Our target is a TATA-binding protein interacting (TIP20) domain-containing protein from Protostomia, possibly just one domain of it: MASVSYHIANLLEKMTSSDKDFRFMATNDLMGELQKDSIKLDDDSERKVVKMLLKLLEDKNGEVQNLAVKCLGPLVNKVKEFQVETIVDTLCSNMLSDKEQLRDISSIGLKTVISELPPSSTTLAANICKKITGRLTSAIGKQEDVSVQLEALDILGDLLSRFGGETETTHFYKDNNLGSQGSFLPAGP

Our starting design is an 86-residue minibinder: MSEAEREFREVLAEFLELVEAYKPERERRVARRRELERAAAAGSRAAVEALRALERESPRERAHIALLIRYVLRLFELVDEIFRER

In silico complex, binder last:
């Protein structure tokens, strides 16, 4: 019937279960719903799905975490730009976490978002690319953790490979602090 | 296509190769650090000394990162050039 919202709400409730197997199964069912071409989420459902999936990136169970990040793929094209911005901001912040697993899952999440963005001249792709590039260049220029810098550079490679030569995102590249990092000379022998 | 567009593609290919080429070395260093950290927590003095040796190699990693950053800066210049030509 007109109960997509009801079905989604039921899945979201199960995703809060104390039982990891119920959380996993409900998340998998949500993935199936998001993959349907016909699925349309109302504003309230969008917000709740985004909030729940971002929460599950920090789940105690690694299999639930991995499934939650995979759900971000089909989700990107099913929510409003505001929600995609929220996802990207959260993933970029989590890449700076002192928890290695959260950093790793968030890197996967960013790469998934980059690959699933519309291919086009759309304002969504342009705005999200601008946000991702700004967050990555800031992390590279200001973060002293080599692992964070290398991961940010890897993700930037994915972004430039897909969009760098074909997008109108260049104007925000001009003012960053990368120059001092690019001039680093290691201590002599 | 323009000269800037051709150079962008060439520089990007080199950048991507460098990123990929360094990944196995980075993965080996991360794995080694984790192993040493576990052994040091278990009381190994040799692991503590090895961790210090690993830290002394940090300038080499920083030099590699600096090289990658120079590629990114060049790529940014080329993208700006491409869009100025429009």
């Amino acid at each position: 019937m007109a109960s997509v919202s009801y079905h989604i709400a039921n899945l979201l409730e199960k995703m809060t279960s104390s039982d990891k197997d119920f959380r996993f199964m409900a998340t998998n069912d949500l993935m199936g719903e998001l993959q349907k071409d016909s699925i349309k989420l109302d504003d309230d459902s969008e917000r709740k799905v985004v909030k729940m999936l971002l929460k599950l990136l920090e789940d105690k169970n690694g299999e639930v975490q991995n499934l939650a990040v995979k759900c971000l793929g089909p989700l990107v094209n099913k929510v409003k730009e505001f929600q995609v911005e929220t996802i990207v901001d959260t993933l970029c912040s989590n890449m700076l976490s002192d928890k290695e697993q959260l950093r790793d899952i968030s890197s996967i999440g960013l790469k998934t978002v980059i690959s699933e963005l519309p291919p086009s001249s759309t304002t969504l792709a342009a705005n999200i690319c601008k946000k991702i590039t700004g967050r990555l260049t800031s992390a590279i220029g200001k973060q002293e953790d080599v692992s964070v810098q290398l991961e940010a550079l890897d993700i930037l490679g994915d972004l430039l490979s897909r969009f760098g030569g074909e997008t109108e995102t260049t104007h925000f590249y001009k003012d960053n602090n990368l120059g001092s990092q690019g001039s680093f000379l290691p201590a002599g022998p | 296509m323009s000269e800037a567009e051709r150079e962008f593609r060439e520089v990007l290919a080199e950048f991507l190769e460098l990123v990929e080429a360094y990944k196995p070395e980075r993965e080996r260093r991360v794995a080694r650090r984790r192993e040493l950290e576990r052994a040091a927590a278990a009381g190994s003095r040799a692991a503590v000394e090895a961790l210090r040796a690993l830290e002394r190699e940090s300038p080499r990693e920083r030099a590699h990162i600096a090289l990658l950053i120079r590629y990114v800066l060049r790529l940014f210049e080329l993208v700006d050039e491409i869009f100025r030509e429009r």

The site is part helix, part loop. The target's helices offer hydrophobic side chains, including Val146, Leu150, Leu153 and Leu160, along with the acidic Glu100 and Asp154. Its loop residues include Gly164, Gly165 and a string of threonines. The binder lays two helices across this surface. Every structure and binding outcome here is computed rather than measured.

We begin with V19N and A66Y. All told, this variant is predicted to bind far more weakly than the start. On the binder's first helix, Val19 rests against target Asp154, whereas asparagine only grazes it. On the second, Tyr66 reaches target Gly188 and Pro189, where alanine had no steady partner. The whole binder shifts. Either edit could be responsible, and we keep neither.

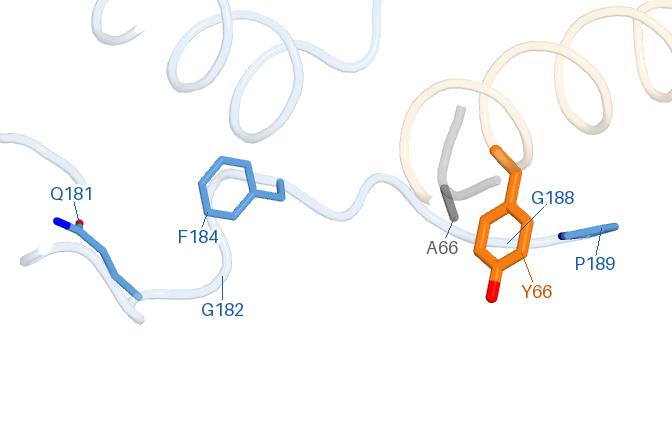
A66Y near target Gly188 and Pro189, with the old side chain gray, the new one orange and target residues blue. Here and below, any dashes link polar atoms that lie close in one sampled model; only those that persist from model to model count as bonds in the text.

Applied to the starting binder, V79D is predicted to benefit binding. Val79, late in the second helix, leans on target Thr170. Aspartate keeps that contact and adds a hydrogen bond to the backbone of target Gly165. Loops often leave backbone groups available, which may be why a polar side chain suits this spot. This becomes the best design so far.

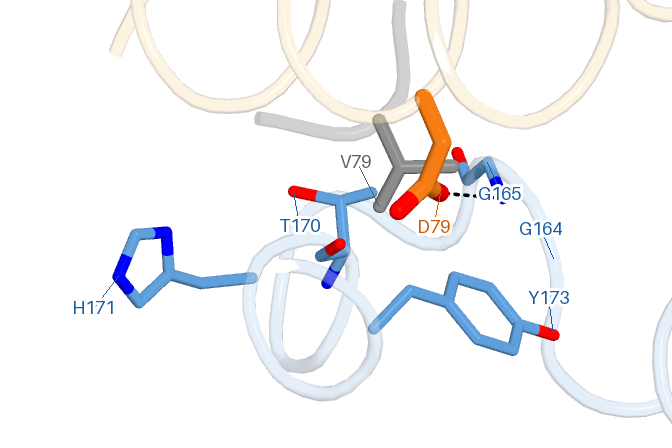
V79D beside target Gly164, Gly165 and Thr170.

When E27R and R33K are modeled on top of that, the complex is stabilized. Neither first-helix position touches the target steadily, before or after. Nearby, binder Arg26 trades a salt bridge with target Glu151 for contact with Val146 and a hydrogen bond to Ser147. The contacts don't clearly explain the gain, but both edits carry forward.

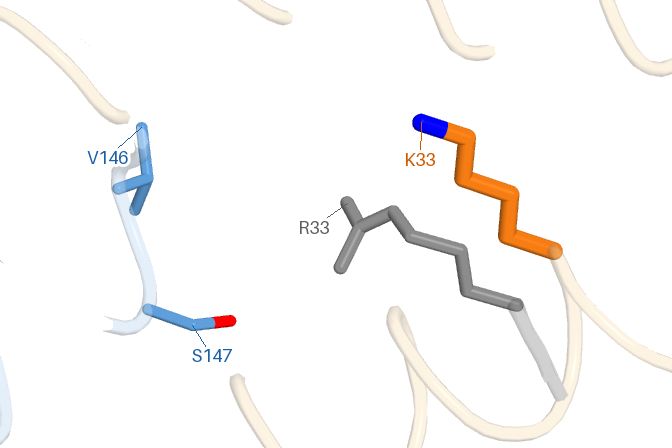
R33K, shown with target Val146 and Ser147.

Now we change the binder by L12F and F76I. What follows is a severe predicted impairment. In the best design so far, Leu12 sits against target Leu160 and Ser161, while Phe76, on the other helix, meets target Thr137, Leu160 and Phe172. The variant cannot be placed reliably, so we have no new contacts to read. Adding bulk on one side of Leu160 and removing it on the other may spoil the fit. We drop both edits.

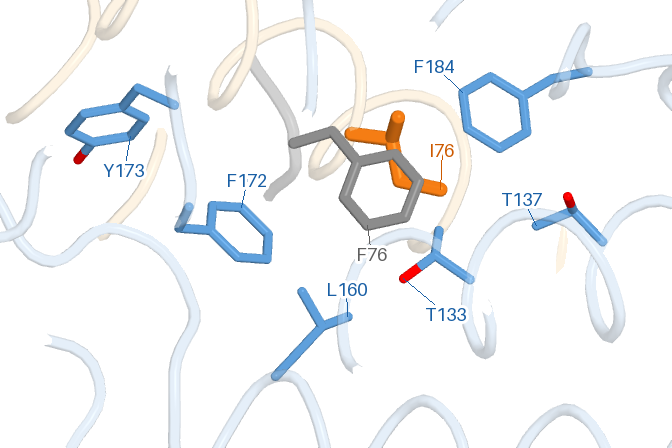
F76I among target Thr137, Leu160, Phe172 and Tyr173.

In the variant with F8A and F83M, the computed interaction is greatly weakened. Binder Phe8 covers target Leu160, Gly164 and Gly165, and alanine holds none of them. Near the binder's other terminus, Phe83 touches target Thr170, while methionine meets Lys174 as the binder repositions. Losing two broad rings plausibly loosens the hold on the loop, though we can't divide the blame. Both phenylalanines stay.

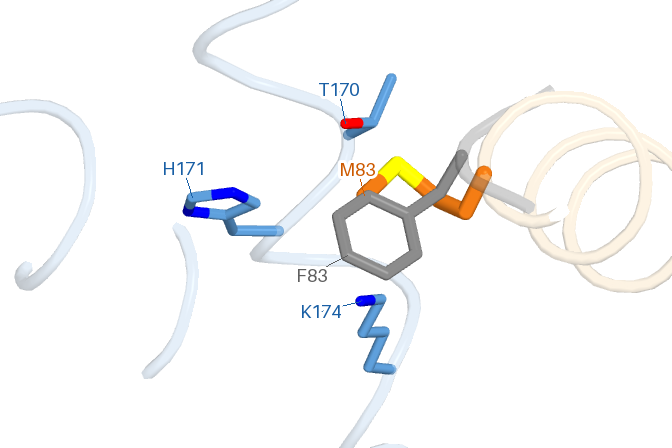
F83M with target Thr170, His171 and Lys174, the old binder laid onto the new pose.

Applied together, F8L and L73M are predicted to be detrimental. Leu8 retains target Gly164 but loses Leu160 and Gly165. On the second helix, Met73 keeps leucine's contact with target Leu178 and adds Gly179. The lost contacts again suggest that position 8 needs a large side chain, although neither variant tests it alone. We leave this pair behind.

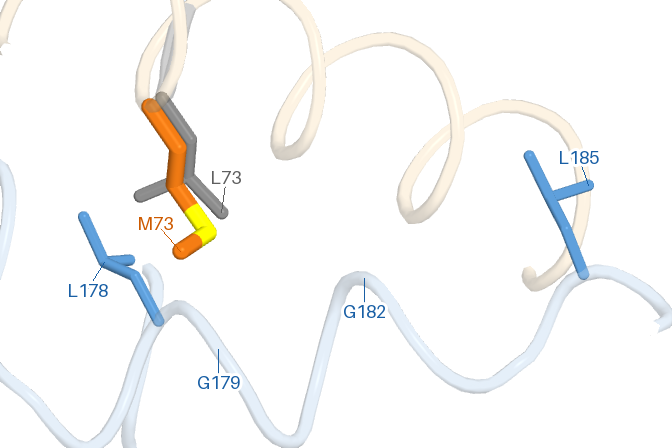
L73M next to target Leu178 and Gly179.

Next come E61K and I65L, both on the second helix. Overall, this variant is expected to bind more weakly. Lys61 keeps target Val146, reaches Leu150 and hydrogen-bonds to Ser147. Leu65 touches target Val146, Gln149 and Leu150, just as isoleucine does. But binder Arg26 loses its contacts with Val146 and Leu150, so the lysine may be competing with a neighbor for the same surface. Neither edit is kept.

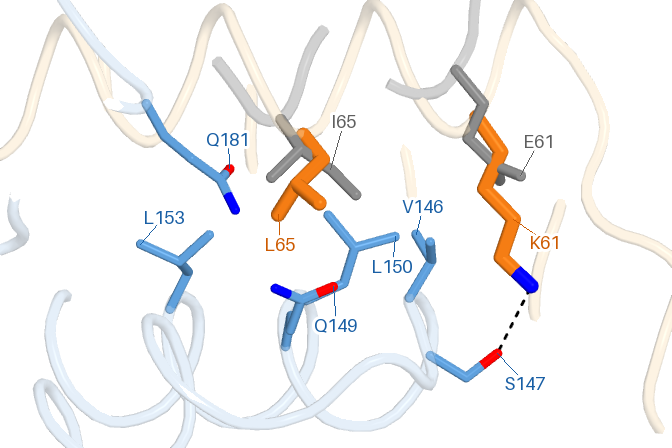
I65L and E61K with target Val146, Ser147, Gln149 and Leu150.

When we model R26H, R52E and I65V, the complex becomes more stable. His26 keeps arginine's partners, target Val146, Ser147 and Leu150, and adds a hydrogen bond to the Ser147 backbone. The smaller Val65 retains isoleucine's contacts, and position 52 has no steady partner either way. Salt bridges also form from binder Lys23 to target Glu151, and from binder Arg27 to target Glu100. Histidine's fit is a tempting explanation, but the edits arrive together. All three join the best design so far.

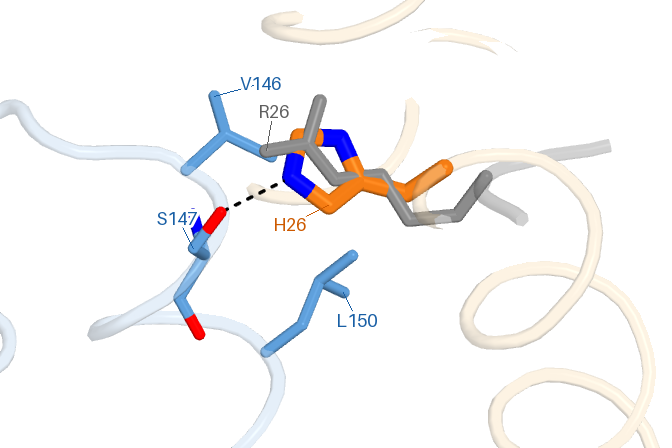
R26H against target Val146, Ser147 and Leu150.

We then change the binder by R27N, with essentially no net effect on predicted binding. By now Arg27 forms salt bridges with target Glu100 and Asp104, and asparagine loses both. Exposed ion pairs compete with water, which may explain why these count for so little. We stay with arginine.

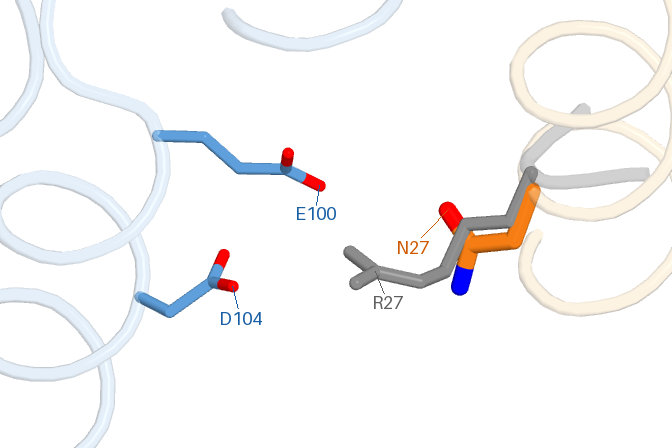
R27N, shown with target Glu100 and Asp104.

In the E77D variant, the modeled interaction is preserved. Glu77, on the second helix, only brushes target Tyr173, while the shorter aspartate pairs with target Lys174. So gaining a salt bridge can apparently matter as little as losing one. The edit is not carried forward.

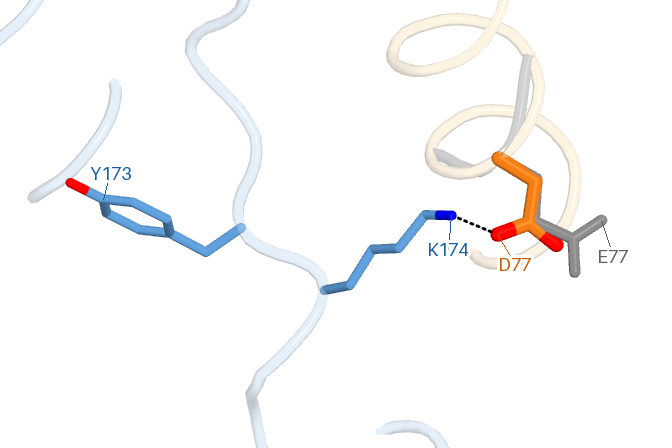
E77D near target Tyr173 and Lys174.

Take L16F, A63Q and F83W. All told, this variant is predicted to bind about as well as the best design so far. Phe16, on the first helix, adds target Ser161 to leucine's contact with Gly157. Binder position 63 remains without a steady partner. Trp83 meets target Thr167 and His171, where phenylalanine lies along Glu168 through Thr170. The larger rings seem to rearrange contacts without improving the fit, and we adopt none of the three.

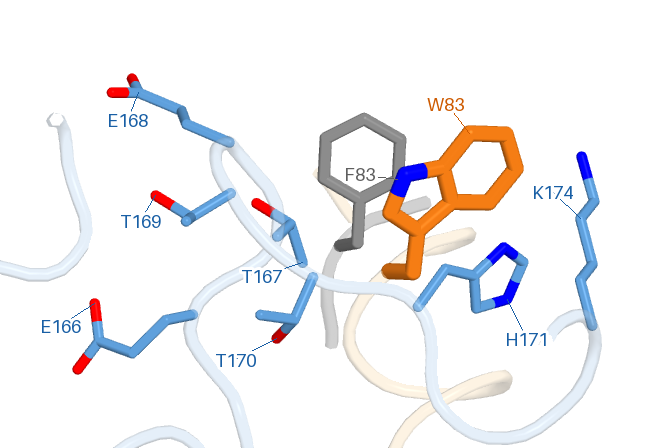
F83W alongside target Glu166 through His171.

Applied to this binder, L16Q and D79N are predicted to be neutral. Gln16 stays against target Gly157 and gains a hydrogen bond to its backbone. Asn79 still bonds to the backbone of target Gly165, and exchanges aspartate's bond with Thr170 for one to the Thr167 backbone. Unless the edits offset each other, hydrogen bonding seems more important than charge at position 79. Leu16 and Asp79 remain.

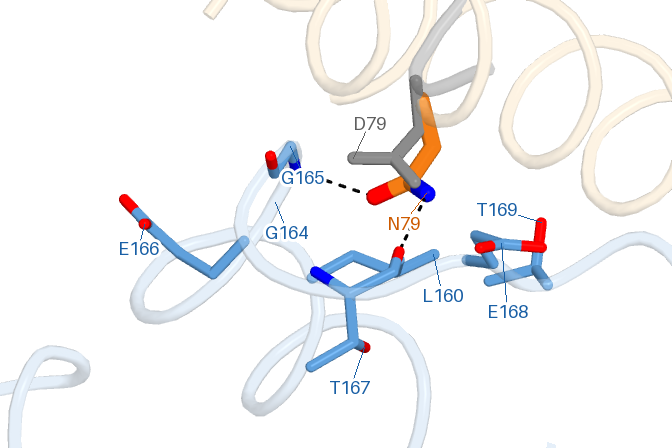
D79N beside target Gly164 through Thr169.

Suppose we make K23I and R34M, both on the first helix. The computed result is little net change. Ile23 touches target Leu150 and Asp154 but gives up lysine's salt bridges to Glu151 and Asp154. Met34 loses arginine's bridge to target Glu100, and binder Arg27 loses its bridges too. Either these pairs contribute little or the new packing compensates. We keep lysine and arginine.

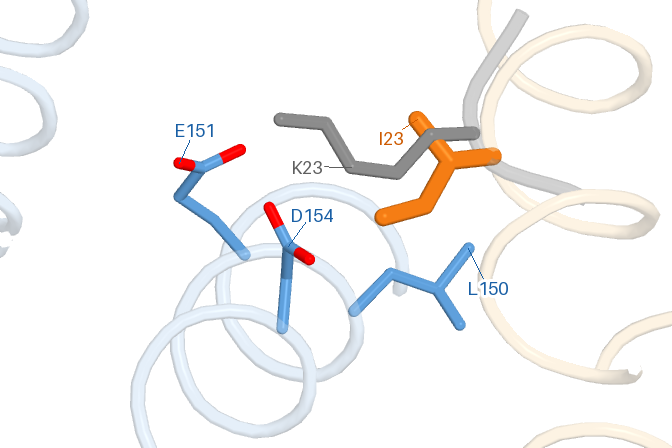
K23I with target Leu150, Glu151 and Asp154.

In the F15Y variant, the predicted interaction holds about steady. Either ring, projecting from the first helix, lies over target Leu153 and Gly157. Tyrosine adds a hydrogen bond to the Leu153 backbone, perhaps just repaying the cost of taking its hydroxyl out of water. Phe15 stays.

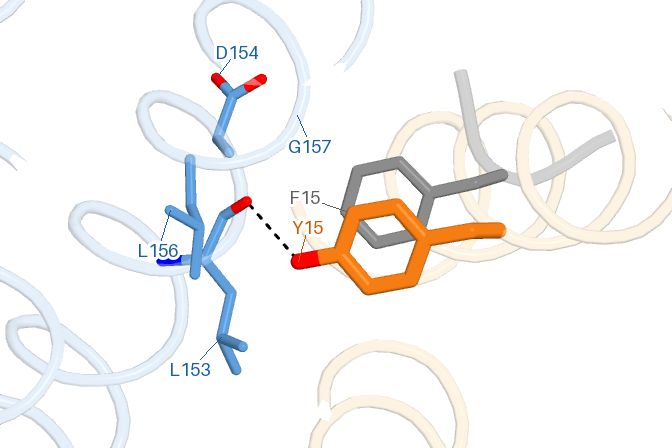
F15Y near target Leu153, Asp154, Leu156 and Gly157.

When R9Q is modeled, the complex is essentially unaffected. Arg9, early in the first helix, merely skims target Ser161, Gly164 and Gly165, and glutamine makes no lasting contact. There is probably little to lose here, and we retain arginine.

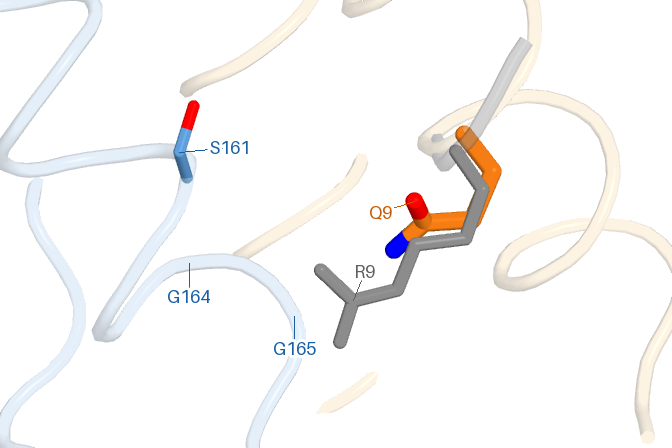
R9Q, shown with target Ser161, Gly164 and Gly165.

Now we change the second helix by L75Q and D80W. What follows is a large loss of predicted binding. Leu75 rests on target Leu160, whereas glutamine has only glancing contact with Phe172, Asp175 and Leu178. Trp80 loses aspartate's contact with target Tyr173. The binder moves, and its Ile69 and Leu73 come away from target Leu178. A polar group facing Leu160 could cause this, as could tryptophan's bulk. Both edits are dropped.

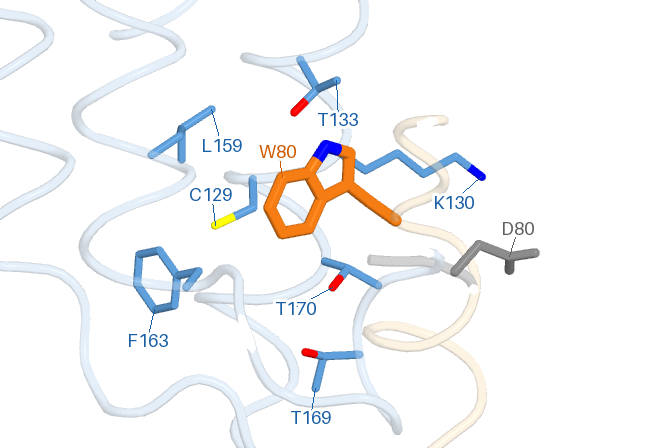
D80W with target Thr133, Phe163 and Thr170, the old binder laid onto the new pose.

The best design overall therefore carries R26H, E27R, R33K, R52E, I65V and V79D. It is predicted to bind far better than the start, with a confidently modeled interface.

Here is its sequence: MSEAEREFREVLAEFLELVEAYKPEHRRRVARKRELERAAAAGSRAAVEALEALERESPRERAHVALLIRYVLRLFELDDEIFRER

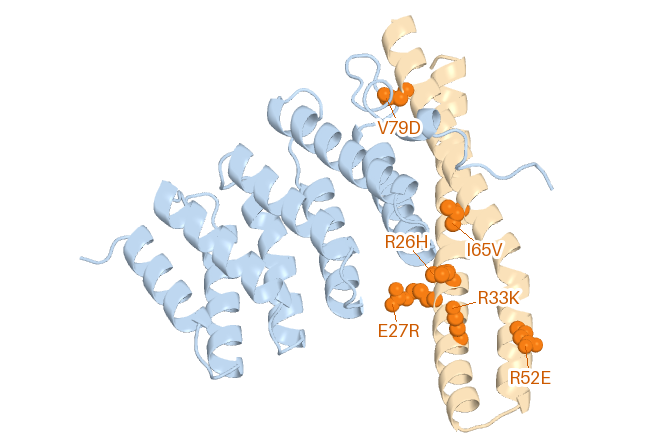
The final complex, with the target pale blue, the binder pale orange and side chains that differ from the start as orange spheres.

So what does this target want? The predictions favor a hydrophobic face, with binder Phe8, Leu12, Leu75 and Phe76 gathered around target Leu160. Binder Phe15 and Leu68 cover target Leu153, and binder Ile69 and Leu73 meet target Leu178. Around that face, they favor a small hydrogen-bonding side chain at binder position 79 for the target's loop, the one gain tied to a single edit. They also favor the combination that puts binder His26 by target Ser147 and binder Val65 by target Leu150.

There appears to be latitude at binder positions 9, 16, 23, 27, 34 and 77, and extra salt bridges alone promise little. What the predictions discourage is shrinking Phe8, reshaping the cluster around target Leu160 or making it polar, and crowding binder position 26, along with the pairing of Asn19 and Tyr66 on the binder. Each of those cautions comes from edits made together, so we should be slow to pin it on one residue.